The binder covered a largely helical face of a plasmid stabilization system protein from Terriglobus roseus. Two target helices formed a hydrophobic patch rimmed by charged side chains, with a short strand at one end and the loop joining the helices at the other.

Target sequence: MAFPIELTRRAERDLAHIAKFVEVQLHQAASDWFVGLTDTILSLRHLPKRGSLVAGKSGRRQLFYGSKPHVYKVIYVVNDTAGKVTILQVRHGARRPIR

Starting minibinder, 94 residues: QFDSGNPVLLALMFIVKDGGEAARKIEKLLKEGKEEEAEKVLKEIEEKAEEYYEYLRRKYKDEEGAEERFKEARKYLEERKEFLRNFFEEVKSQ

The two are predicted to dock like this:
Amino acid sequence: MAFPIELTRRAERDLAHIAKFVEVQLHQAASDWFVGLTDTILSLRHLPKRGSLVAGKSGRRQLFYGSKPHVYKVIYVVNDTAGKVTILQVRHGARRPIR
Amino acid sequence: QFDSGNPVLLALMFIVKDGGEAARKIEKLLKEGKEEEAEKVLKEIEEKAEEYYEYLRRKYKDEEGAEERFKEARKYLEERKEFLRNFFEEVKSQ
């Protein structure tokens, strides 16, 4: 059974900012990368609890997309009662170069 | 499988994919001196964006919160059309 995907206004703005960044690259690989990000988000329609729980944030889950140095985190919650997945934010999962 | 139901996300995907392809074609054609062909590509993507917006409105008109999301999707599509027009003139002037 597929869960509908809902985006918060924050998540919409995050995706719009990422899309704008991708647009200025002016090459197909960047566009394909963004489509892959959106496909990853939409894949949460199925088996939405597969993302790792975020420590200290009750009920929030995360999935990673991309590869270094452009790894992004999709942060979301699953509402079983409402039968939906809510994407809370999409942000850069940058690792500091220390270490 | 099932539709996302989010016109903003779908508009962003269109902008990045179809809009990106149009931008790359325009740049190539202008650099080859094919201004008329580049202008045709610009007009075609602008028309496609309008058709896609109307498609989104028809498909999702009855969803809760849809009108607010249509306004956002329209905003992003219009911003992209303006970007492409400015981009066309910038490349042409080179």
């Amino acid at each position: 059974m597929a869960f509908p995907i809902e985006l918060t206004r924050r998540a919409e703005r995050d995706l719009a900012h990422i899309a704008k960044f991708v647009e200025v690259q002016l090459h197909q690989a960047a566009s394909d990368w963004f489509v892959g990000l959106t496909d990853t988000i939409l894949s949460l329609r199925h088996l939405p609890k597969r993302g790792s729980l975020v420590a200290g944030k009750s009920g929030r889950r995360q999935l990673f997309y991309g590869s270094k140095p452009h790894v992004y985190k999709v942060i979301y919650v699953v509402n079983d009662t409402a039968g939906k997945v809510t994407i809370l934010q999409v942000r850069h999962g940058a690792r500091r170069p220390i270490r | 499988q099932f539709d996302s139901g989010n016109p903003v996300l779908l508009a962003l995907m269109f902008i990045v994919k179809d809009g990106g392809e149009a931008a790359r074609k325009i740049e190539k054609l202008l650099k080859e001196g094919k201004e008329e062909e580049a202008e045709k590509v610009l007009k075609e993507i602008e028309e496609k964006a309008e058709e896609y917006y109307e498609y989104l409105r028809r498909k999702y008109k009855d969803e809760e919160g849809a009108e607010e999301r249509f306004k956002e999707a329209r905003k992003y599509l219009e911003e992209r059309k303006e970007f492409l027009r400015n981009f066309f003139e910038e490349v042409k002037s080179q």

All structures and binding outcomes were computed, and are plausible estimates rather than measurements. The binder met the target through its N-terminal loop and its first and third helices. Each mutant was made from the running best, initially the starting design, and its mutations were discarded unless noted. Target residues are labelled as such; all others are the binder's.

## Mutant 1

This mutant had aspartate in place of Glu68, lysine in place of Tyr76 and valine in place of Phe87, all on the third helix. Glu68 had formed a salt bridge with target Arg9, while the two rings had met target Ala16 and Leu26, respectively. Predicted target engagement was greatly reduced relative to the running best. Lys76 still reached target Ala16, but Asp68 and Val87 made no steady contact, probably because they were too short.

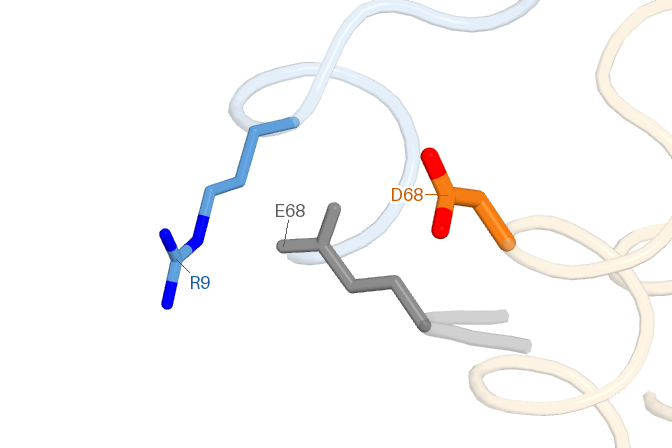
Aspartate (orange) in place of Glu68 (gray), with target Arg9 (blue). These views use one predicted model apiece and draw its polar contacts as dashes; the description keeps to bonds found in a majority of the models.

## Mutant 2

Serine was put in place of Asp3, valine in place of Leu12 and alanine in place of Arg24. Asp3 had lacked a steady partner. On the first helix, Leu12 had rested against target Leu15, Ala16 and Phe34, and Arg24 against target loop residues Leu26, His27 and Gln28. The mutations left the modelled hold on the target much looser. The binder could not be placed reliably, so lost packing from the two shortened helix side chains was only a possible cause.

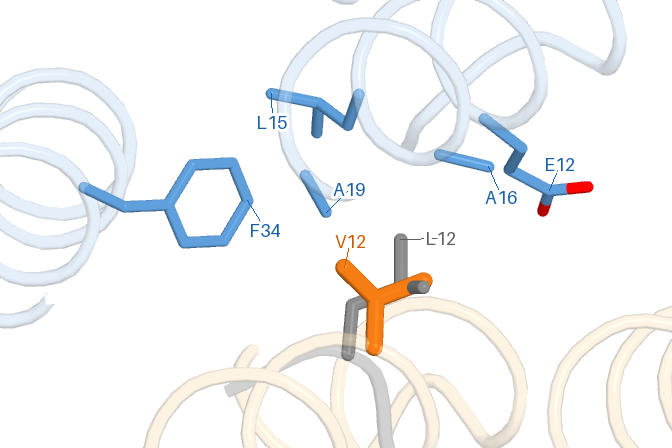
Valine in place of Leu12, with target Leu15, Ala16 and Phe34.

## Mutant 3

Methionine stood in place of Leu12, on the hydrophobic patch, and arginine in place of Glu27, which had grazed target Leu26. In the model, the binder appeared far worse at binding. Met12 kept leucine's partners and Arg27 leaned on target Leu26, but Arg69 lost its salt bridge to target Glu12 and its hydrogen bond to the backbone of target Leu7. The binder may have shifted at the third helix's expense.

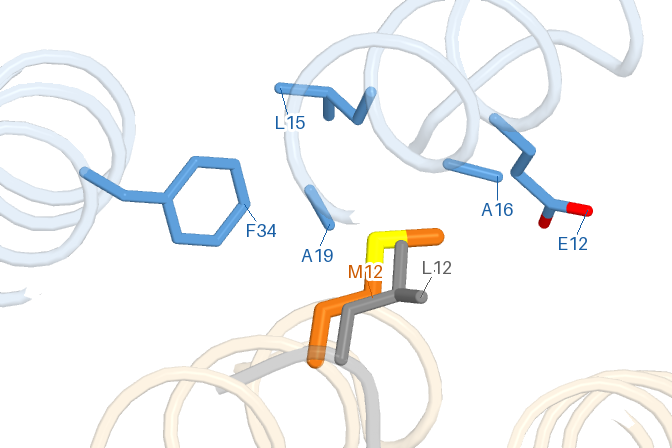
Methionine in place of Leu12, with target Leu15, Ala16 and Phe34.

## Mutant 4

The mutations were lysine in place of Met13, which had contacted target Thr38, and leucine in place of Glu27, at the edge of target Leu26. Predicted engagement improved, and this mutant became the running best. Lys13 lay along target Val35 and Thr38 and formed a salt bridge with target Asp39, while Leu27 stayed peripheral. Lysine's long nonpolar stem and charged tip plausibly suited this boundary of the patch, although neither mutation was tested alone.

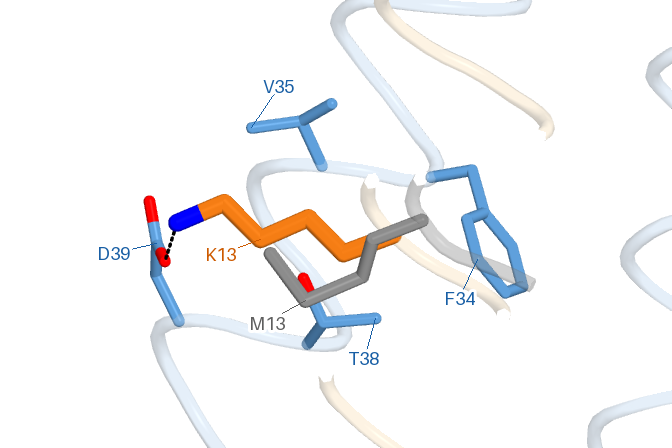
Lysine in place of Met13, with target Val35, Thr38 and Asp39.

## Mutant 5

This mutant carried leucine in place of Gly5, serine in place of Arg24 and isoleucine in place of Arg80. Gly5 had skimmed the surface, Arg24 had covered the target loop and hydrogen-bonded to target Ser31, and Arg80 had paired with target Glu23. The computed hold became much looser. All three new residues made only glancing contact, suggesting that the shorter replacements could not span the gaps the arginines had crossed.

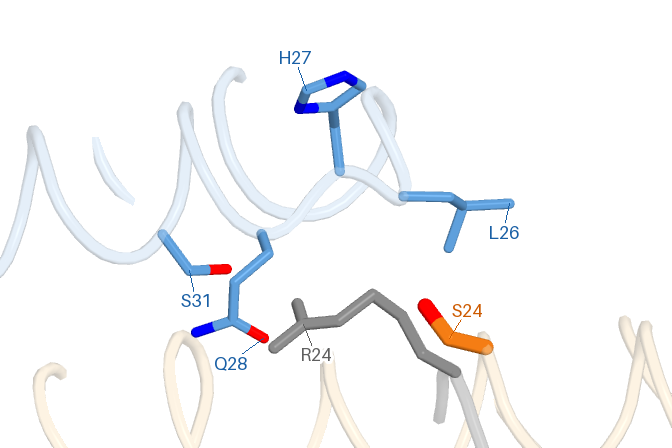
Serine in place of Arg24, with target Leu26, His27, Gln28 and Ser31.

## Mutant 6

Isoleucine went in place of Leu9, threonine in place of Arg24 and lysine in place of Arg80. Leu9 had sat against target Thr38, Ile41 and Leu42, and the arginines against the target loop and target Glu23. The modelled binder appeared worse at binding. Ile9 traded target Ile41 for target Leu7, and Lys80 preserved the salt bridge. Thr24 scarcely reached the loop, which seemed the likeliest cost.

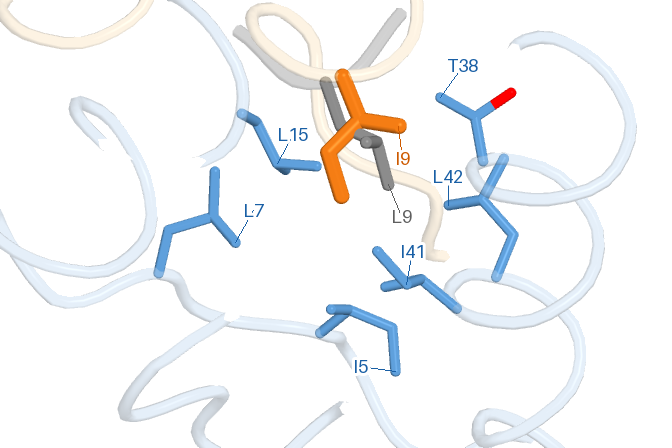
Isoleucine in place of Leu9, with target Leu7, Thr38, Ile41 and Leu42.

## Mutant 7

Lysine in place of Gly5 was combined with leucine in place of Ile15. Gly5 had brushed target Ile5, Leu42 and Arg45, and Ile15 had brushed target Glu23. Predicted engagement fell sharply. Lys5 found no steady partner, Leu15 remained marginal, and Ser4 lost its contact with target Pro4 and its backbone hydrogen bond to target Ile5. Glycine may have allowed a loop shape that fitted the target strand.

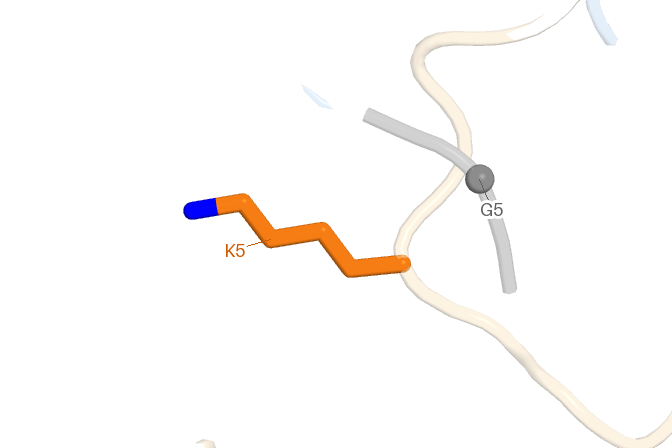
Lysine in place of Gly5, with the old binder overlaid on the new pose and no target residue near enough to draw.

## Mutant 8

This mutant had leucine in place of Phe2, serine in place of Leu9 and lysine in place of Arg69. Phe2 had rested on target Pro4 and Leu9 on the hydrophobic patch, while Arg69 had made only faint contacts. The modelled hold was left much looser. Leu2 disengaged, Ser9 and Lys69 hardly met the target, and two hydrogen bonds to the backbone of target Ile5 disappeared. Small, polar serine probably left the surface around target Leu42 uncovered.

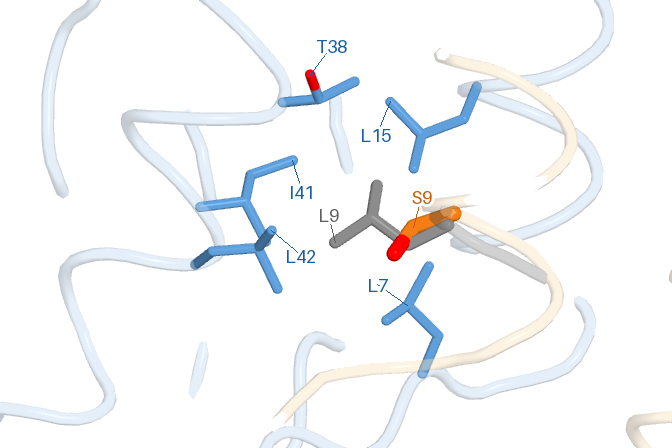
Serine in place of Leu9, with target Leu7, Thr38, Ile41 and Leu42.

## Mutant 9

Phenylalanine stood in place of Val16, glycine in place of Glu72 and leucine in place of Arg80. Val16 had fitted against target Ala19, Ser31 and Phe34, Glu72 had lain near the like-charged target Glu12, and Arg80 had paired with target Glu23. In the model, binding appeared far worse. Phe16 reached target Val24 and Gln25 but lost the backbone hydrogen bond to target Ser31, and Leu80 could form no salt bridge. Leu12 came away from target Ala16 and Phe34, suggesting that the bulky ring displaced the first helix.

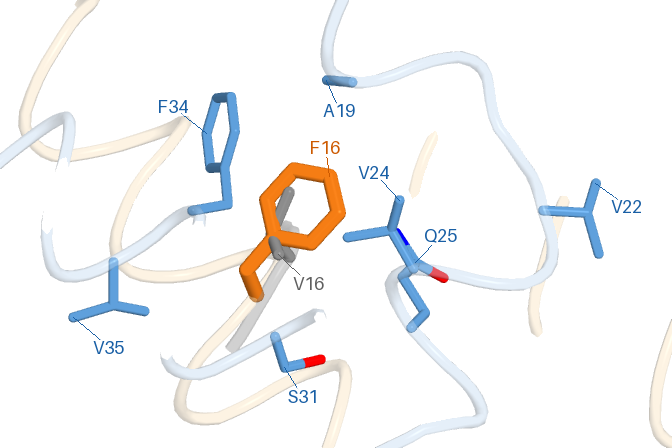
Phenylalanine in place of Val16, with target Ala19, Val24, Gln25, Ser31 and Phe34.

## Mutant 10

The mutations were tyrosine in place of Phe2, methionine in place of Leu12 and phenylalanine in place of Val16. Phe2 had touched target Pro4, and the other two had shared target Phe34. Predicted engagement was greatly reduced. Tyr2 made no lasting contact, Met12 lost target Phe34, and Phe16 exchanged target Ser31 for target Val22 and Glu23. Arg24 also slipped off target Leu26 and His27, again consistent with crowding beneath the helix.

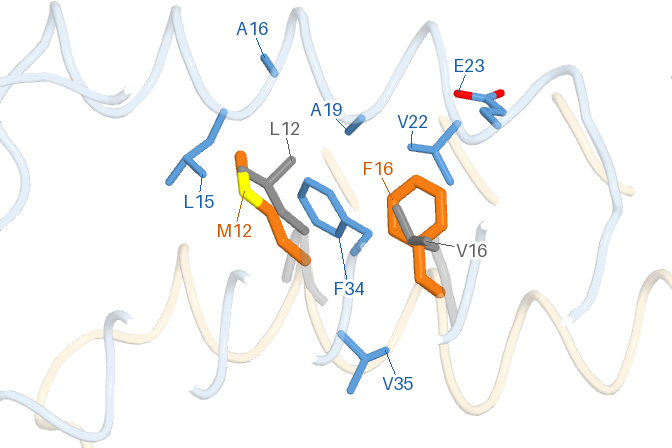
Phenylalanine in place of Val16 and methionine in place of Leu12, with target Leu15, Ala16, Ala19 and Phe34.

## Mutant 11

Leucine was put in place of Gly5, tryptophan in place of Asn6 and tyrosine in place of Leu9. Gly5 had been marginal, Asn6 had touched target Leu7 and hydrogen-bonded to the backbone of target Ile5, and Leu9 had met target Thr38, Ile41 and Leu42. The computed hold was far looser. All three new side chains found partners, with Tyr9 hydrogen-bonding to target Asp39, but Asn6's bond was gone and Ser4, Val8 and Lys13 each lost a contact. The added bulk may have unseated these neighbours.

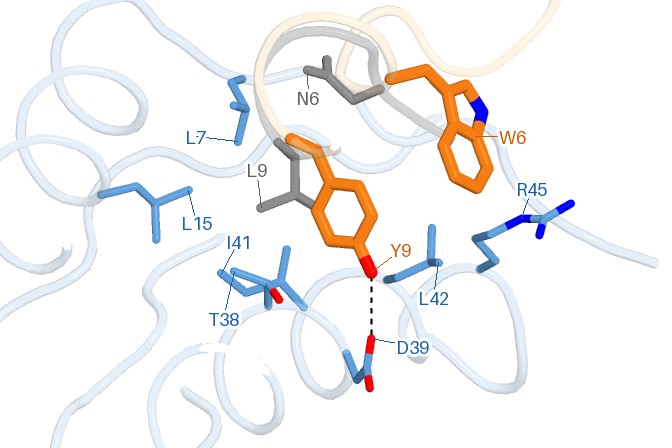
Tyrosine in place of Leu9 and tryptophan in place of Asn6, with target Leu7, Thr38, Asp39 and Leu42.

## Mutant 12

This mutant carried glycine in place of Phe2, histidine in place of Asn6 and isoleucine in place of Leu9. The old residues had engaged target Pro4, the target strand and the hydrophobic patch, respectively. The modelled binder appeared better at binding, and all three mutations entered the running best. His6 and Ile9 both lay against target Leu7, and Glu72 gained contact with target Glu12. However, Gly2 had no partner and Ser4 lost its backbone bond to target Ile5, so the contacts did not readily explain the gain.

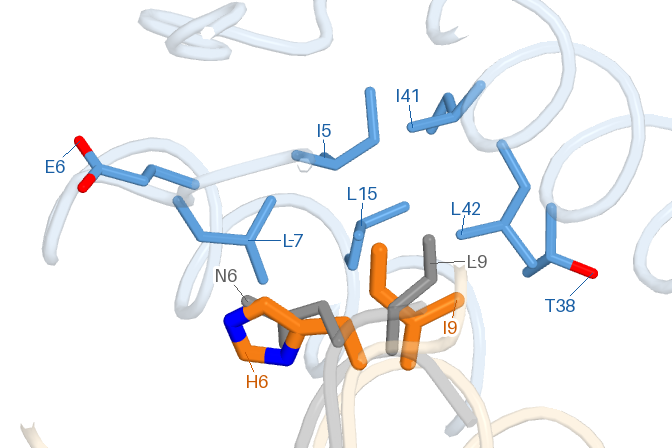
Isoleucine in place of Leu9 and histidine in place of Asn6, with target Ile5, Leu7, Thr38 and Leu42.

## Mutant 13

Glutamate went in place of Arg24, threonine in place of Arg69 and tyrosine in place of Phe87. Arg24 and Phe87 had both contacted target Leu26, while Arg69 had grazed the target strand. Predicted engagement dropped steeply. No dependable bound arrangement emerged, so charge reversal beside the target loop was a plausible cause that contacts could not confirm.

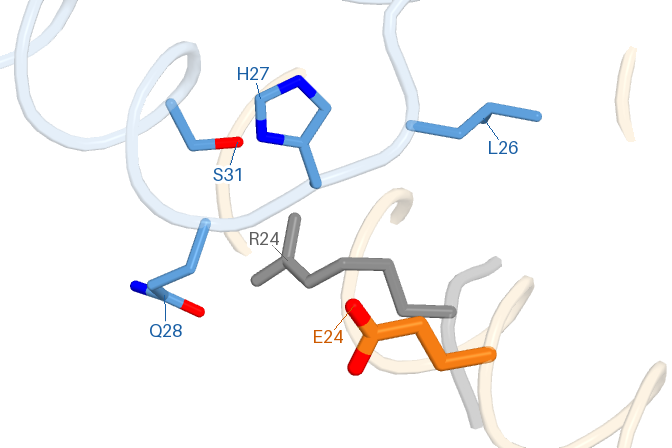
Glutamate in place of Arg24, with target Leu26, His27, Gln28 and Ser31.

## Mutant 14

Asparagine stood in place of Ser4, leucine in place of Ile9 and isoleucine in place of Arg80. Ser4 had touched target Arg45, Ile9 target Leu7, Thr38 and Leu42, and Arg80 target Lys20 and Glu23. The mutations left the predicted hold looser. Asn4 kept its partner, and Leu9 regained target Ile41 while leaving target Leu7. Ile80 still met target Glu23, but the salt bridge was lost, perhaps with nothing to compensate.

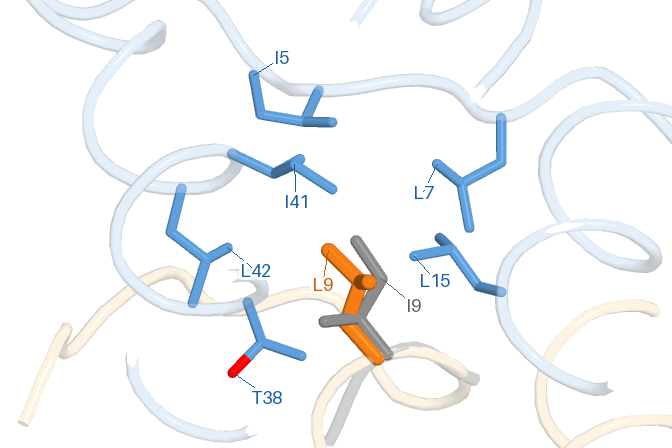
Leucine in place of Ile9, with target Leu7, Thr38, Ile41 and Leu42.

## Mutant 15

Lysine in place of Arg24 accompanied glutamine in place of Arg69. Arg24 had spanned the target loop and bonded to target Ser31, whereas Arg69 had only brushed target Ile5 and Glu6. In the model, the binder appeared much worse at binding. Lys24 merely skimmed the loop and Gln69 made no steady contact. Positive charge alone seemed insufficient at position 24, where arginine's flat guanidinium group offered both packing and hydrogen bonding.

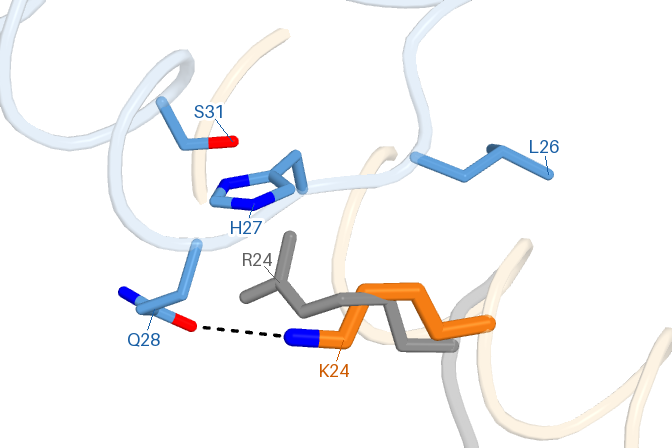
Lysine in place of Arg24, with target Leu26, His27, Gln28 and Ser31.

## Mutant 16

The mutations were glycine in place of Ser4, leucine in place of Ile9 and tyrosine in place of Arg80. The old residues had met target Arg45, the hydrophobic patch, and target Lys20 and Glu23, respectively. Predicted engagement improved, making this the running best. Gly4 formed a backbone hydrogen bond with target Ile5, and Asp3 gained a salt bridge and a backbone hydrogen bond to target Arg45. Leu9 reached target Ile41, and Tyr80 lay against target Glu23. Because mutant 14 also had Leu9, the difference presumably came from a more pliable loop, the tyrosine ring, or both.

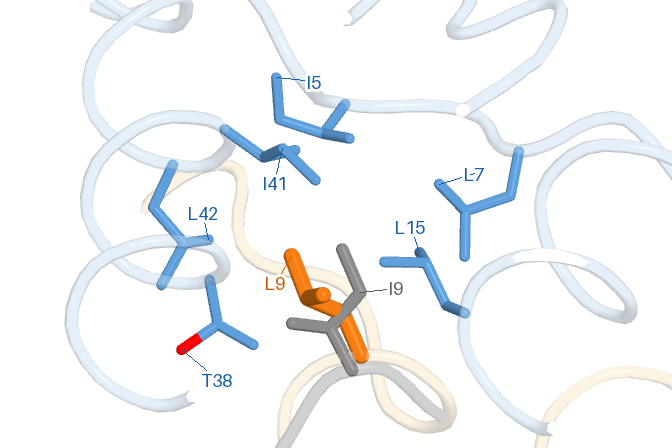
Leucine in place of Ile9, with target Ile5, Leu7, Thr38, Ile41 and Leu42.

## Mutant 17

This mutant had glutamine in place of Asp3, glutamine in place of Arg24 and tryptophan in place of Glu68. The acidic residues had formed salt bridges with target Arg45 and Arg9, respectively, and Arg24 had covered the target loop. The computed hold became looser. Gln3 kept the backbone hydrogen bond and Trp68 rested on target Arg9, but both salt bridges were gone, and Gln24 retained only target Leu26. Any of these losses could have contributed.

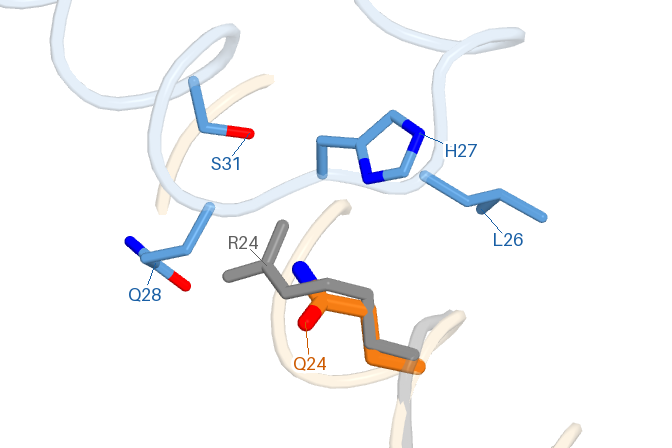
Glutamine in place of Arg24, with target Leu26, His27, Gln28 and Ser31.

## Mutant 18

Methionine was put in place of Lys13, lysine in place of Glu72 and tyrosine in place of Phe87. Lys13 had paired with target Asp39, Glu72 had abutted target Glu12, and Phe87 had touched target Leu26. Modelled binding appeared far worse. Tyr87 kept its contact, but Met13 held only target Thr38. Lys72 gained a salt bridge to target Glu12 while approaching the like-charged target Arg9, and Asp3 lost its salt bridge to target Arg45. The charge pairs lost probably outweighed the one gained.

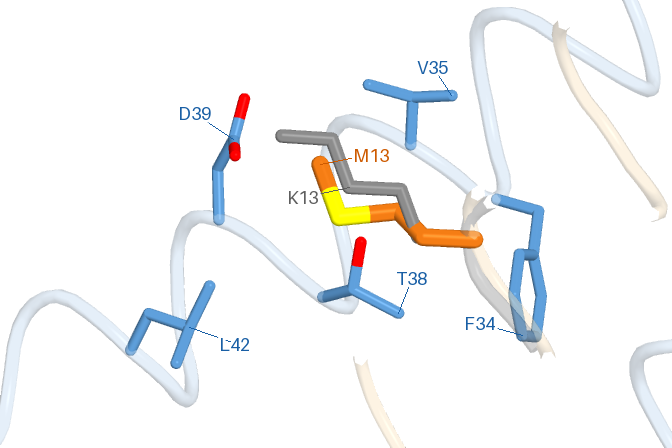
Methionine in place of Lys13, with target Val35, Thr38 and Asp39.

## Overall design and target preferences

Mutant 16 was the overall best: QGDGGHPVLLALKFIVKDGGEAARKILKLLKEGKEEEAEKVLKEIEEKAEEYYEYLRRKYKDEEGAEERFKEARKYLEEYKEFLRNFFEEVKSQ

It was predicted to bind far better than the starting design, through a confidently modelled interface. It carried glycine in place of both Phe2 and Ser4, histidine in place of Asn6, lysine in place of Met13, leucine in place of Glu27 and tyrosine in place of Arg80. Position 9 had returned to leucine.

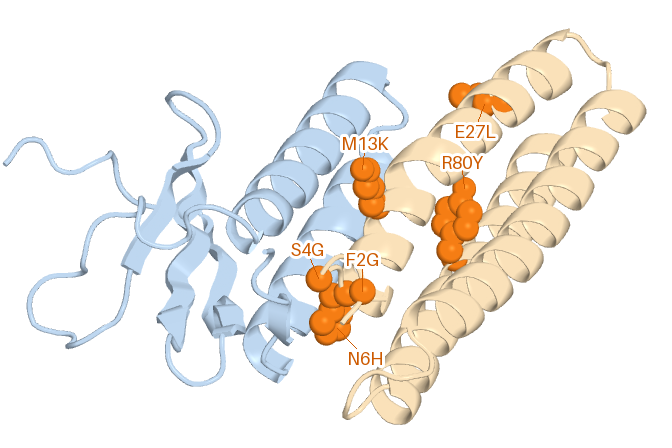
The final complex, with the target pale blue, the binder pale orange and side chains that differ from the start as orange spheres.

Because mutations always came in groups, preferences at single positions remained inferences. On the hydrophobic patch, the predictions favored modest aliphatic side chains from the binder's first helix: leucine or isoleucine at 9, leucine at 12 and valine at 16. Around the rim, they favored Lys13 opposite target Asp39, Asp3 opposite target Arg45, Glu68 opposite target Arg9, and Arg24 and Phe87 against the target loop. Glycines at 4 and 5 appeared to suit the approach to the target strand, and position 80 could do without its salt bridge when tyrosine there accompanied Gly4.

The predictions disfavored mutants with aromatic bulk at 9 or 16, serine at 9, valine or methionine at 12, or a large side chain at 5, as well as every mutant that replaced Arg24, even with lysine.